User: The target is a PTS EIIB type-2 domain-containing protein, possibly just one domain of it, and the binder is an 83-residue minibinder.

Target sequence: MKFACVCQSGLGTSFMVQMNIQSLLEESGVNIDNFELEHMDVGSATPDSADYFFVEATLVSALPNIPDGKIIPLSSIIDKEVAREGLYKVLDENNISHQ

Starting binder: GLREYRRMHARYARAFMRRLERELPDVSEREAELARRYLRAFYRYYADYIREGRAPSLEEARAELEFFLDFLLNFVARKVRRR

Here is the predicted structure of the unmutated complex.
């Protein structure tokens, strides 16, 4: 399963989202090898880029071609608990047990 | 350009490691090495934008780096507290 962490072009904030998601996967007890994480800017994101897109809530309108069910808006990109809520929703939707 | 960014990043990374040890005196060598790895990874990803001609100005790059360093400090602090 592939996750894309999305920010505005030329910024490193998607890298920070990726760091939080990676940490949460490690804490959750899932098999980390079943997940691929990538960071990208909004201009690089296409429907086939990933299974789910973690994106700053203010950038959702910049991804009109991505199905709403694949978009996980984050109200704060640096807040680890916001990322946890988004990640756990995805895991639950996919029936993946986690801690 | 890339040379200027590399010099700035190196300077900030050294200052950050001193800040990390000062503000988190309980940080282990393992956790300090984790921080160093993230600093190098951030450099590599941002350097790609510079090579592609897509990077913002050096001033904007400095602001992004400062923001990342604050994030990284908190990230490591949470790791330390979970121990």
């Amino acid at each position: 399963m592939k996750f894309a962490c999305v920010c505005q072009s030329g910024l490193g904030t998607s890298f920070m989202v990726q760091m939080n998601i990676q940490s949460l996967l490690e804490e959750s007890g899932v098999n980390i090898d079943n997940f691929e994480l990538e960071h990208m800017d909004v201009g690089s994101a296409t429907p086939d880029s990933a299974d789910y897109f973690f994106v700053e809530a203010t950038l959702v309108s910049a991804l009109p071609n991505i199905p709403d069910g694949k978009i996980i808006p984050l109200s704060s990109i640096i807040d680890k608990e916001v990322a946890r809520e988004g990640l756990y929703k995805v895991l639950d939707e996919n029936n993946i047990s986690h801690q | 350009g890339l040379r200027e960014y590399r010099r700035m990043h190196a300077r900030y990374a050294r200052a950050f490691m001193r800040r990390l040890e000062r503000e988190l005196p309980d940080v282990s060598e393992r956790e300090a090495e984790l921080a160093r790895r993230y600093l190098r990874a951030f450099y590599r990803y941002y350097a790609d934008y510079i090579r592609e001609g897509r990077a913002p100005s050096l001033e904007e790059a400095r602001a992004e780096l400062e923001f990342f360093l604050d994030f990284l400090l908190n990230f490591v602090a949470r790791k330390v507290r979970r121990r």

What is the site like?

Model: It is mostly helical, with a hydrophobic patch formed by target L11, F15, M16, M19 and loop residue I78, alongside charged E26, E27, D41 and K80. The binder meets it mainly with helices 2 and 3. All structures here are computed, and each mutation's effect is inferred from a model's rating of the interface rather than measured.

User: What does E64L/F71V do in binder helix 3?

Model: It ranks far worse than the start. Binder F71 lies against target M16, M19, N20 and I78, while E64 only grazes target L11, G12 and T13. The mutant cannot be placed reliably. Valine may be too small to replace the ring, though either mutation could contribute.

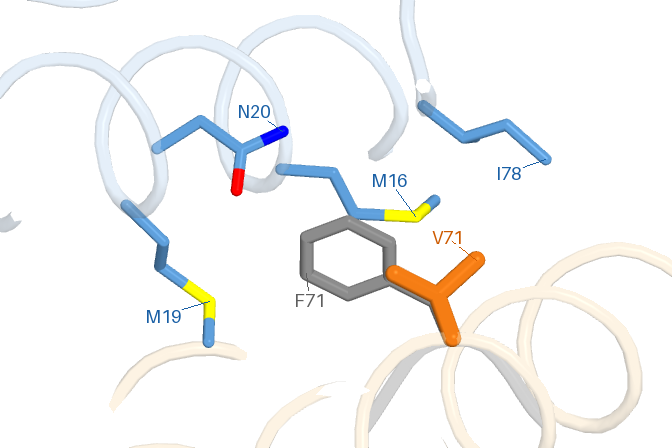
F71V is overlaid on the earlier pose, with the old side chain gray, the new one orange and target M16, M19, N20 and I78 blue. Throughout, dashed lines are the polar contacts of just the one model drawn; only those that persist from model to model count as bonds in the text.

User: And Y49H, in helix 2?

Model: The model finds it less likely to bind than the start. The tyrosine only brushes target L11 and D41, and the mutant's pose is uncertain, so contacts explain little.

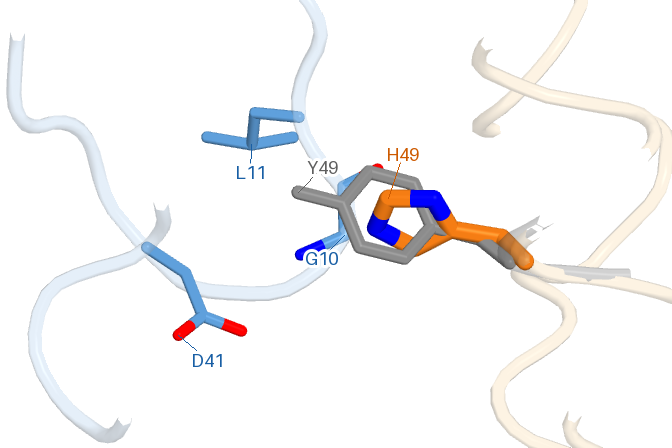
Y49H is laid onto the earlier pose beside target G10, L11 and D41.

User: What about Y49N?

Model: This ranks far worse than the start, again without a dependable pose. Asparagine is smaller still than histidine, so reach may matter here.

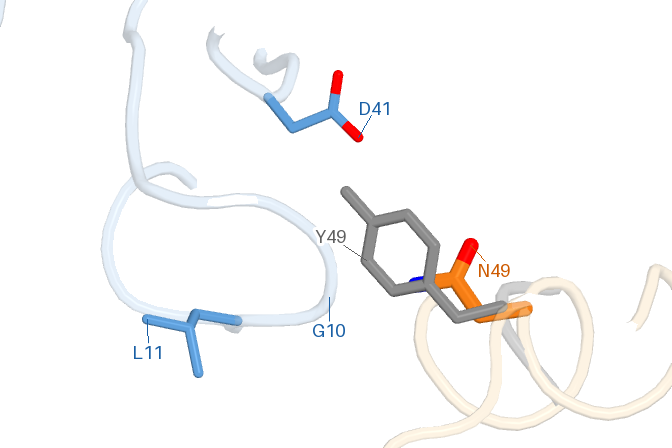
Y49N is superimposed on the earlier pose near target G10, L11 and D41.

User: How does Y38V/R78E fare?

Model: It ranks level with the start, which remains the running best. On helix 2, valine keeps the tyrosine's contacts with target F15 and M19. On helix 3, glutamate turns a like-charge pairing with target K80 into a salt bridge, but sits near negative target E27. These effects may offset each other.

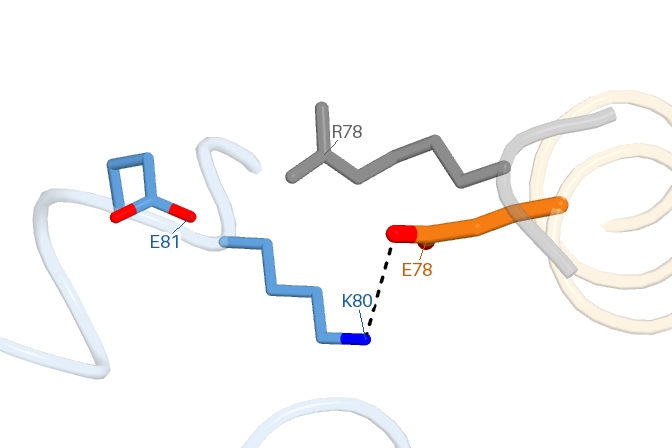
R78E is shown with target K80 and E81.

User: What happens with Y45I, in helix 2?

Model: It ranks far better and becomes the running best. Both side chains rest against target F15 and H39. Elsewhere, binder Y49 gains a hydrogen bond to the target G10 backbone and binder K79 a salt bridge to target E26, while binder F67 loses target T13. A smaller aliphatic side chain may let the helices settle more favorably.

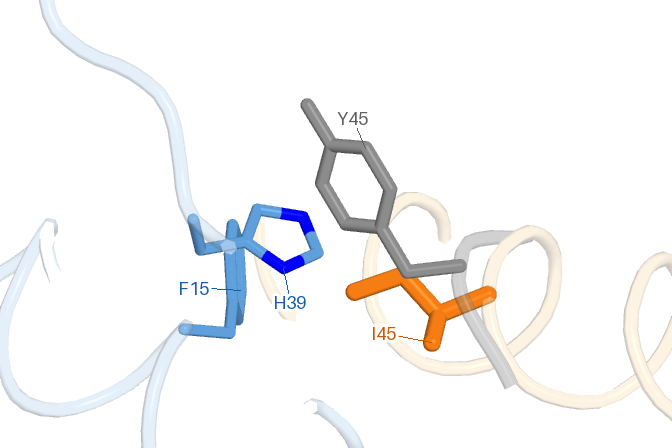
Y45I is shown beside target F15 and H39.

User: With Y45I carried forward, what does A55V do?

Model: The ranking hardly moves. Neither side chain at this loop position makes steady contact with the target, which probably explains it.

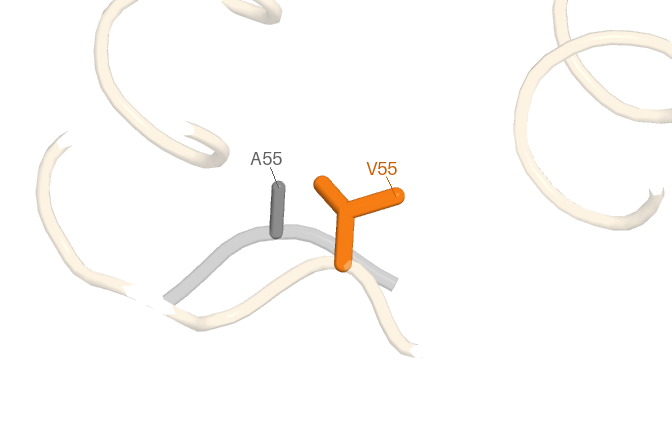
A55V is shown with no target residue close enough to draw.

User: And Y38H/Y49A?

Model: The pair is predicted to destabilize the complex greatly, leaving no trustworthy pose. In the running best, Y38 covers target F15 and M19, and Y49 meets target G10 and L11. Histidine is more polar, and alanine cannot make the side-chain hydrogen bond, so both could contribute.

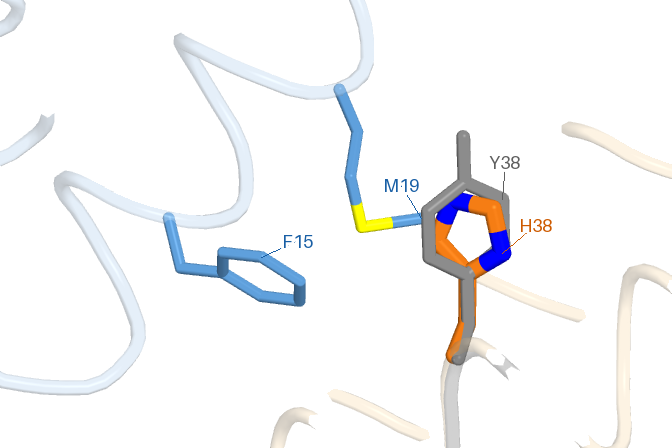
Y38H is overlaid on the earlier pose with target F15 and M19.

User: What about F42A, in helix 2?

Model: It ranks about the same as the running best. The ring touches only target G12, and alanine has no steady partner, suggesting that this contact is dispensable.

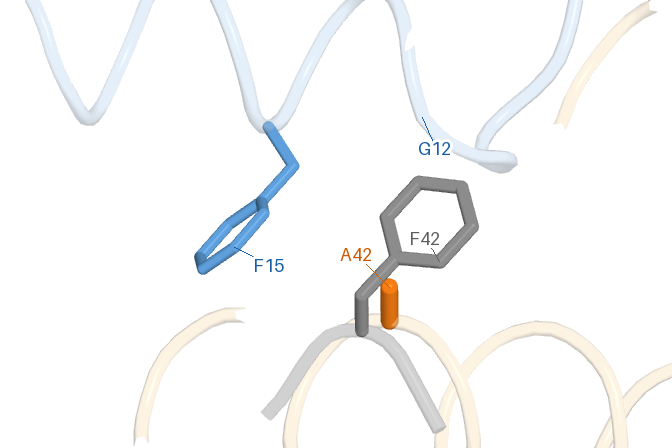
F42A is shown near target G12 and F15.

User: How does Y46W do, one turn along?

Model: Predicted stability is essentially unchanged. Tyrosine leans on target L11, and tryptophan gives up that contact at no apparent cost.

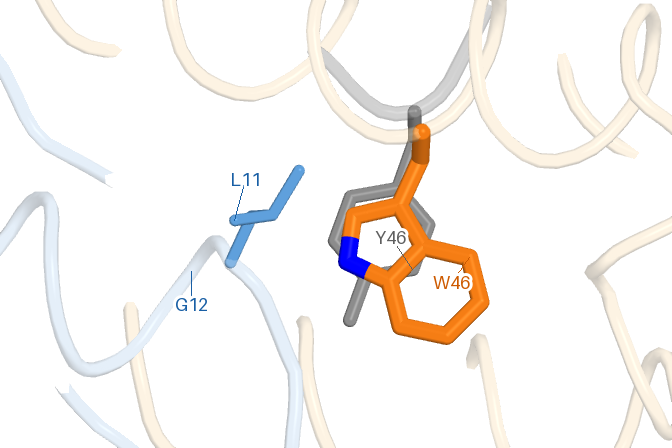
Y46W appears with target L11 and G12.

User: And Y46L/R78V?

Model: This design also ties with the running best. Leucine keeps the contact with target L11. Valine loses arginine's salt bridge to target E81, but also removes a positive charge near target K80 and R84, possibly an even trade. Binder K79 also loses its bridge to target E26.

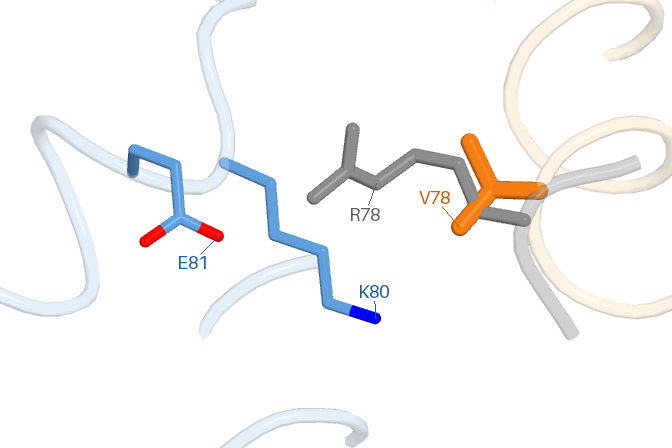
R78V is shown beside target K80 and E81.

User: What does Y38E/R54K do?

Model: By the model, it is far less likely to bind than the running best. Glutamate keeps target M19 but loses F15, and lysine in the binder loop drops arginine's salt bridge to target D41. Charge against the hydrophobic patch, the missing bridge or both may be responsible.

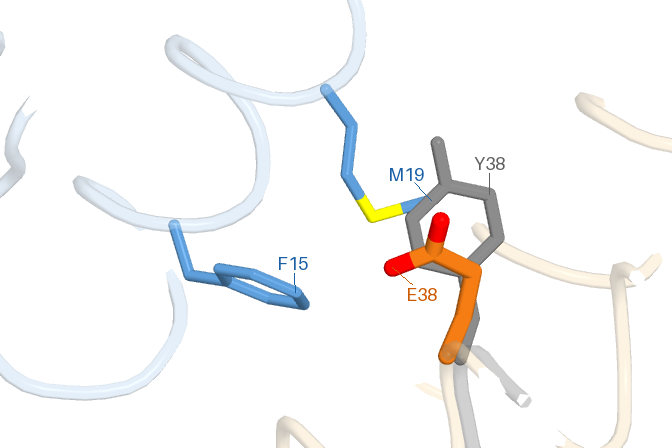
Y38E is shown with target F15 and M19.

User: What about F71M alone?

Model: It ranks far worse than the running best, with no reliable placement. Methionine is hydrophobic but flexible, so the surface formed by target M16, M19, N20 and I78 seems to favor a broad, rigid ring.

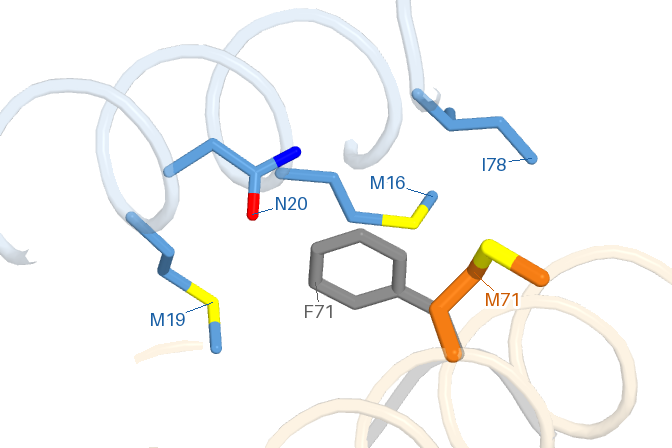
F71M is laid onto the earlier pose among target M16, M19, N20 and I78.

User: How does A41E/R78D fare?

Model: It is predicted to stabilize the complex and becomes the running best. On helix 2, glutamate touches target F15 as alanine does. Aspartate forms a salt bridge with target K80 in place of arginine's bridge to target E81, though it lies near target E27. Binder Y49 loses its hydrogen bond to target G10. Better charge matching may help, but neither mutation is isolated, and the earlier design with R78E forms a similar bridge without a gain.

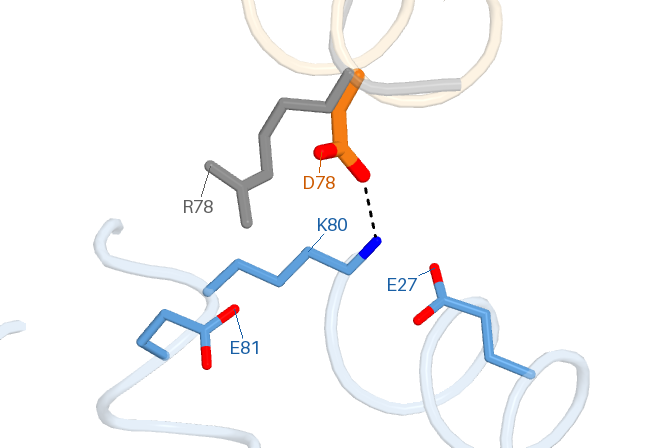
R78D is shown with target E27, K80 and E81.

User: Building on A41E/Y45I/R78D, what does I45M do?

Model: The ranking holds steady. Methionine reaches target L11, F15 and H39 just as isoleucine does, so branching appears unnecessary.

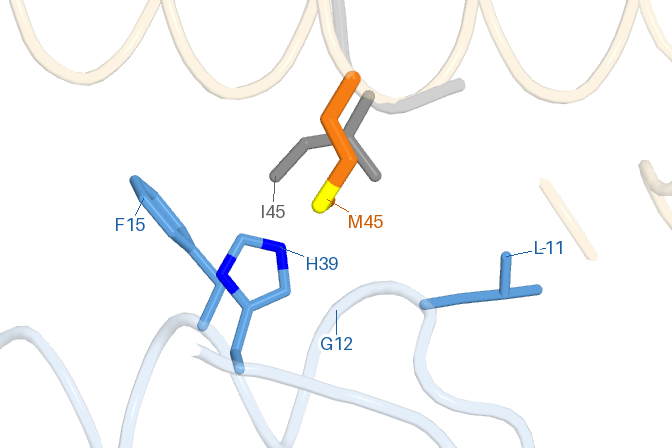
I45M appears beside target L11, G12, F15 and H39.

User: And I45L?

Model: It is about as likely to bind as the running best, by the model. Leucine retains only target H39, suggesting that replacing the bulky tyrosine matters more than any exact set of contacts.

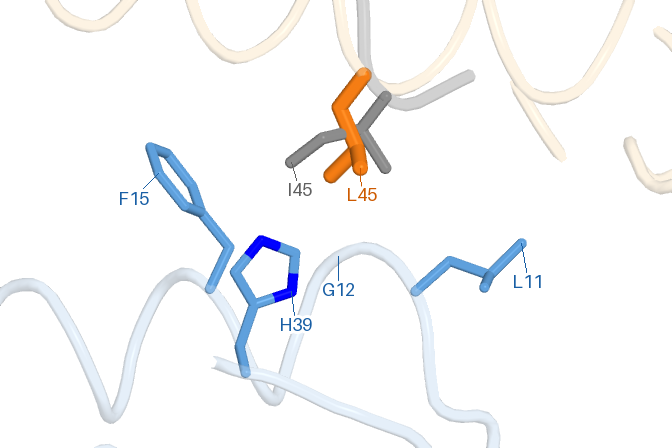
I45L is shown with target L11, G12, F15 and H39.

User: What happens with F71R?

Model: The model predicts strong destabilization and cannot settle on a pose. Arginine would bring a charge to where the ring meets target M16, M19 and I78, probably a poor match for those nonpolar side chains.

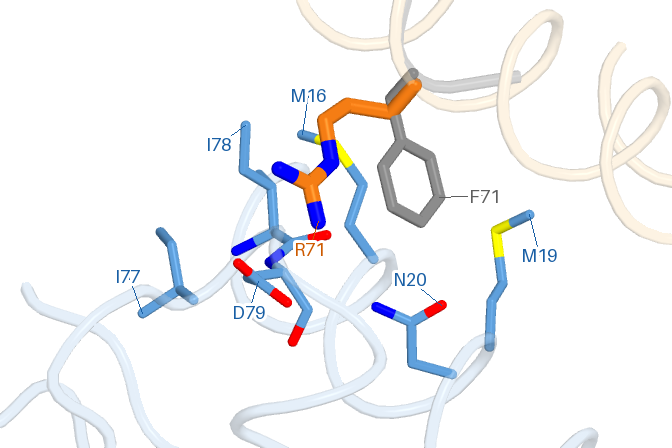
F71R is overlaid on the earlier pose near target M16, M19, N20 and I78.

User: What about E41D/Y49R?

Model: It ranks alongside the running best, which stays in place. Aspartate still touches target F15, and arginine takes over tyrosine's contact with target L11. Its long side chain may supply the reach that histidine and asparagine lack, although the surrounding sequence also differs from theirs.

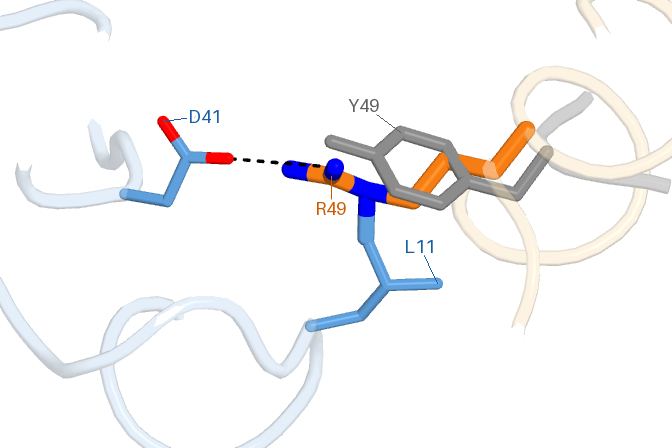
Y49R is shown beside target L11 and D41.

User: And F68Y/F71M?

Model: This ranks far worse than the running best, and its pose is unresolved. Binder F68 sits against target F15, M16 and M19, where a hydroxyl might be unwelcome. However, F71M alone already ranks far worse, so the effect of F68Y is unknown.

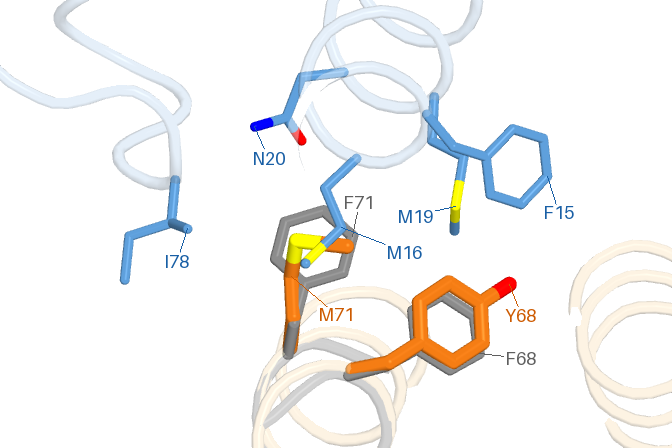
F68Y/F71M is laid onto the earlier pose with target F15, M16, M19, N20 and I78.

User: Which design is best overall?

Model: A41E/Y45I/R78D, which ranks far better than the start and has a confidently predicted interface.

Its sequence: GLREYRRMHARYARAFMRRLERELPDVSEREAELARRYLREFYRIYADYIREGRAPSLEEARAELEFFLDFLLNFVADKVRRR

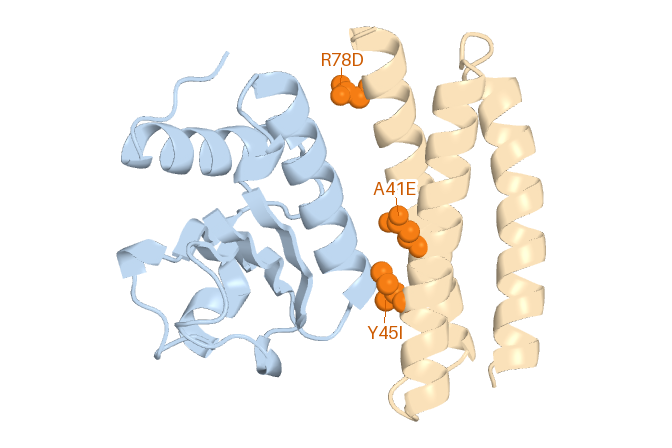
The whole final complex shows the target in pale blue and the binder in pale orange, with the A41E/Y45I/R78D side chains as orange spheres.

User: What does this target want from a binder?

Model: The predictions favor an aromatic face on helix 3, with binder F67, F68, F71 and F75 covering the patch around target M16, M19 and I78. Only F71 is varied alone, and it prefers phenylalanine to methionine or arginine.

On helix 2, they favor isoleucine, methionine or leucine over tyrosine at binder position 45, near target H39. Position 49 seems to need a long side chain, tyrosine or arginine, reaching target L11. Position 38 accepts tyrosine or valine against target F15 and M19, while binder positions 42, 46 and 55 tolerate the changes tried.

At the rim, binder D78, K79 and R82 pair with target K80, E26 and E27 respectively, though position 78 accepts several chemistries. The predictions argue against losing the ring at 71, shortening 49 and, less certainly, putting histidine or glutamate at 38.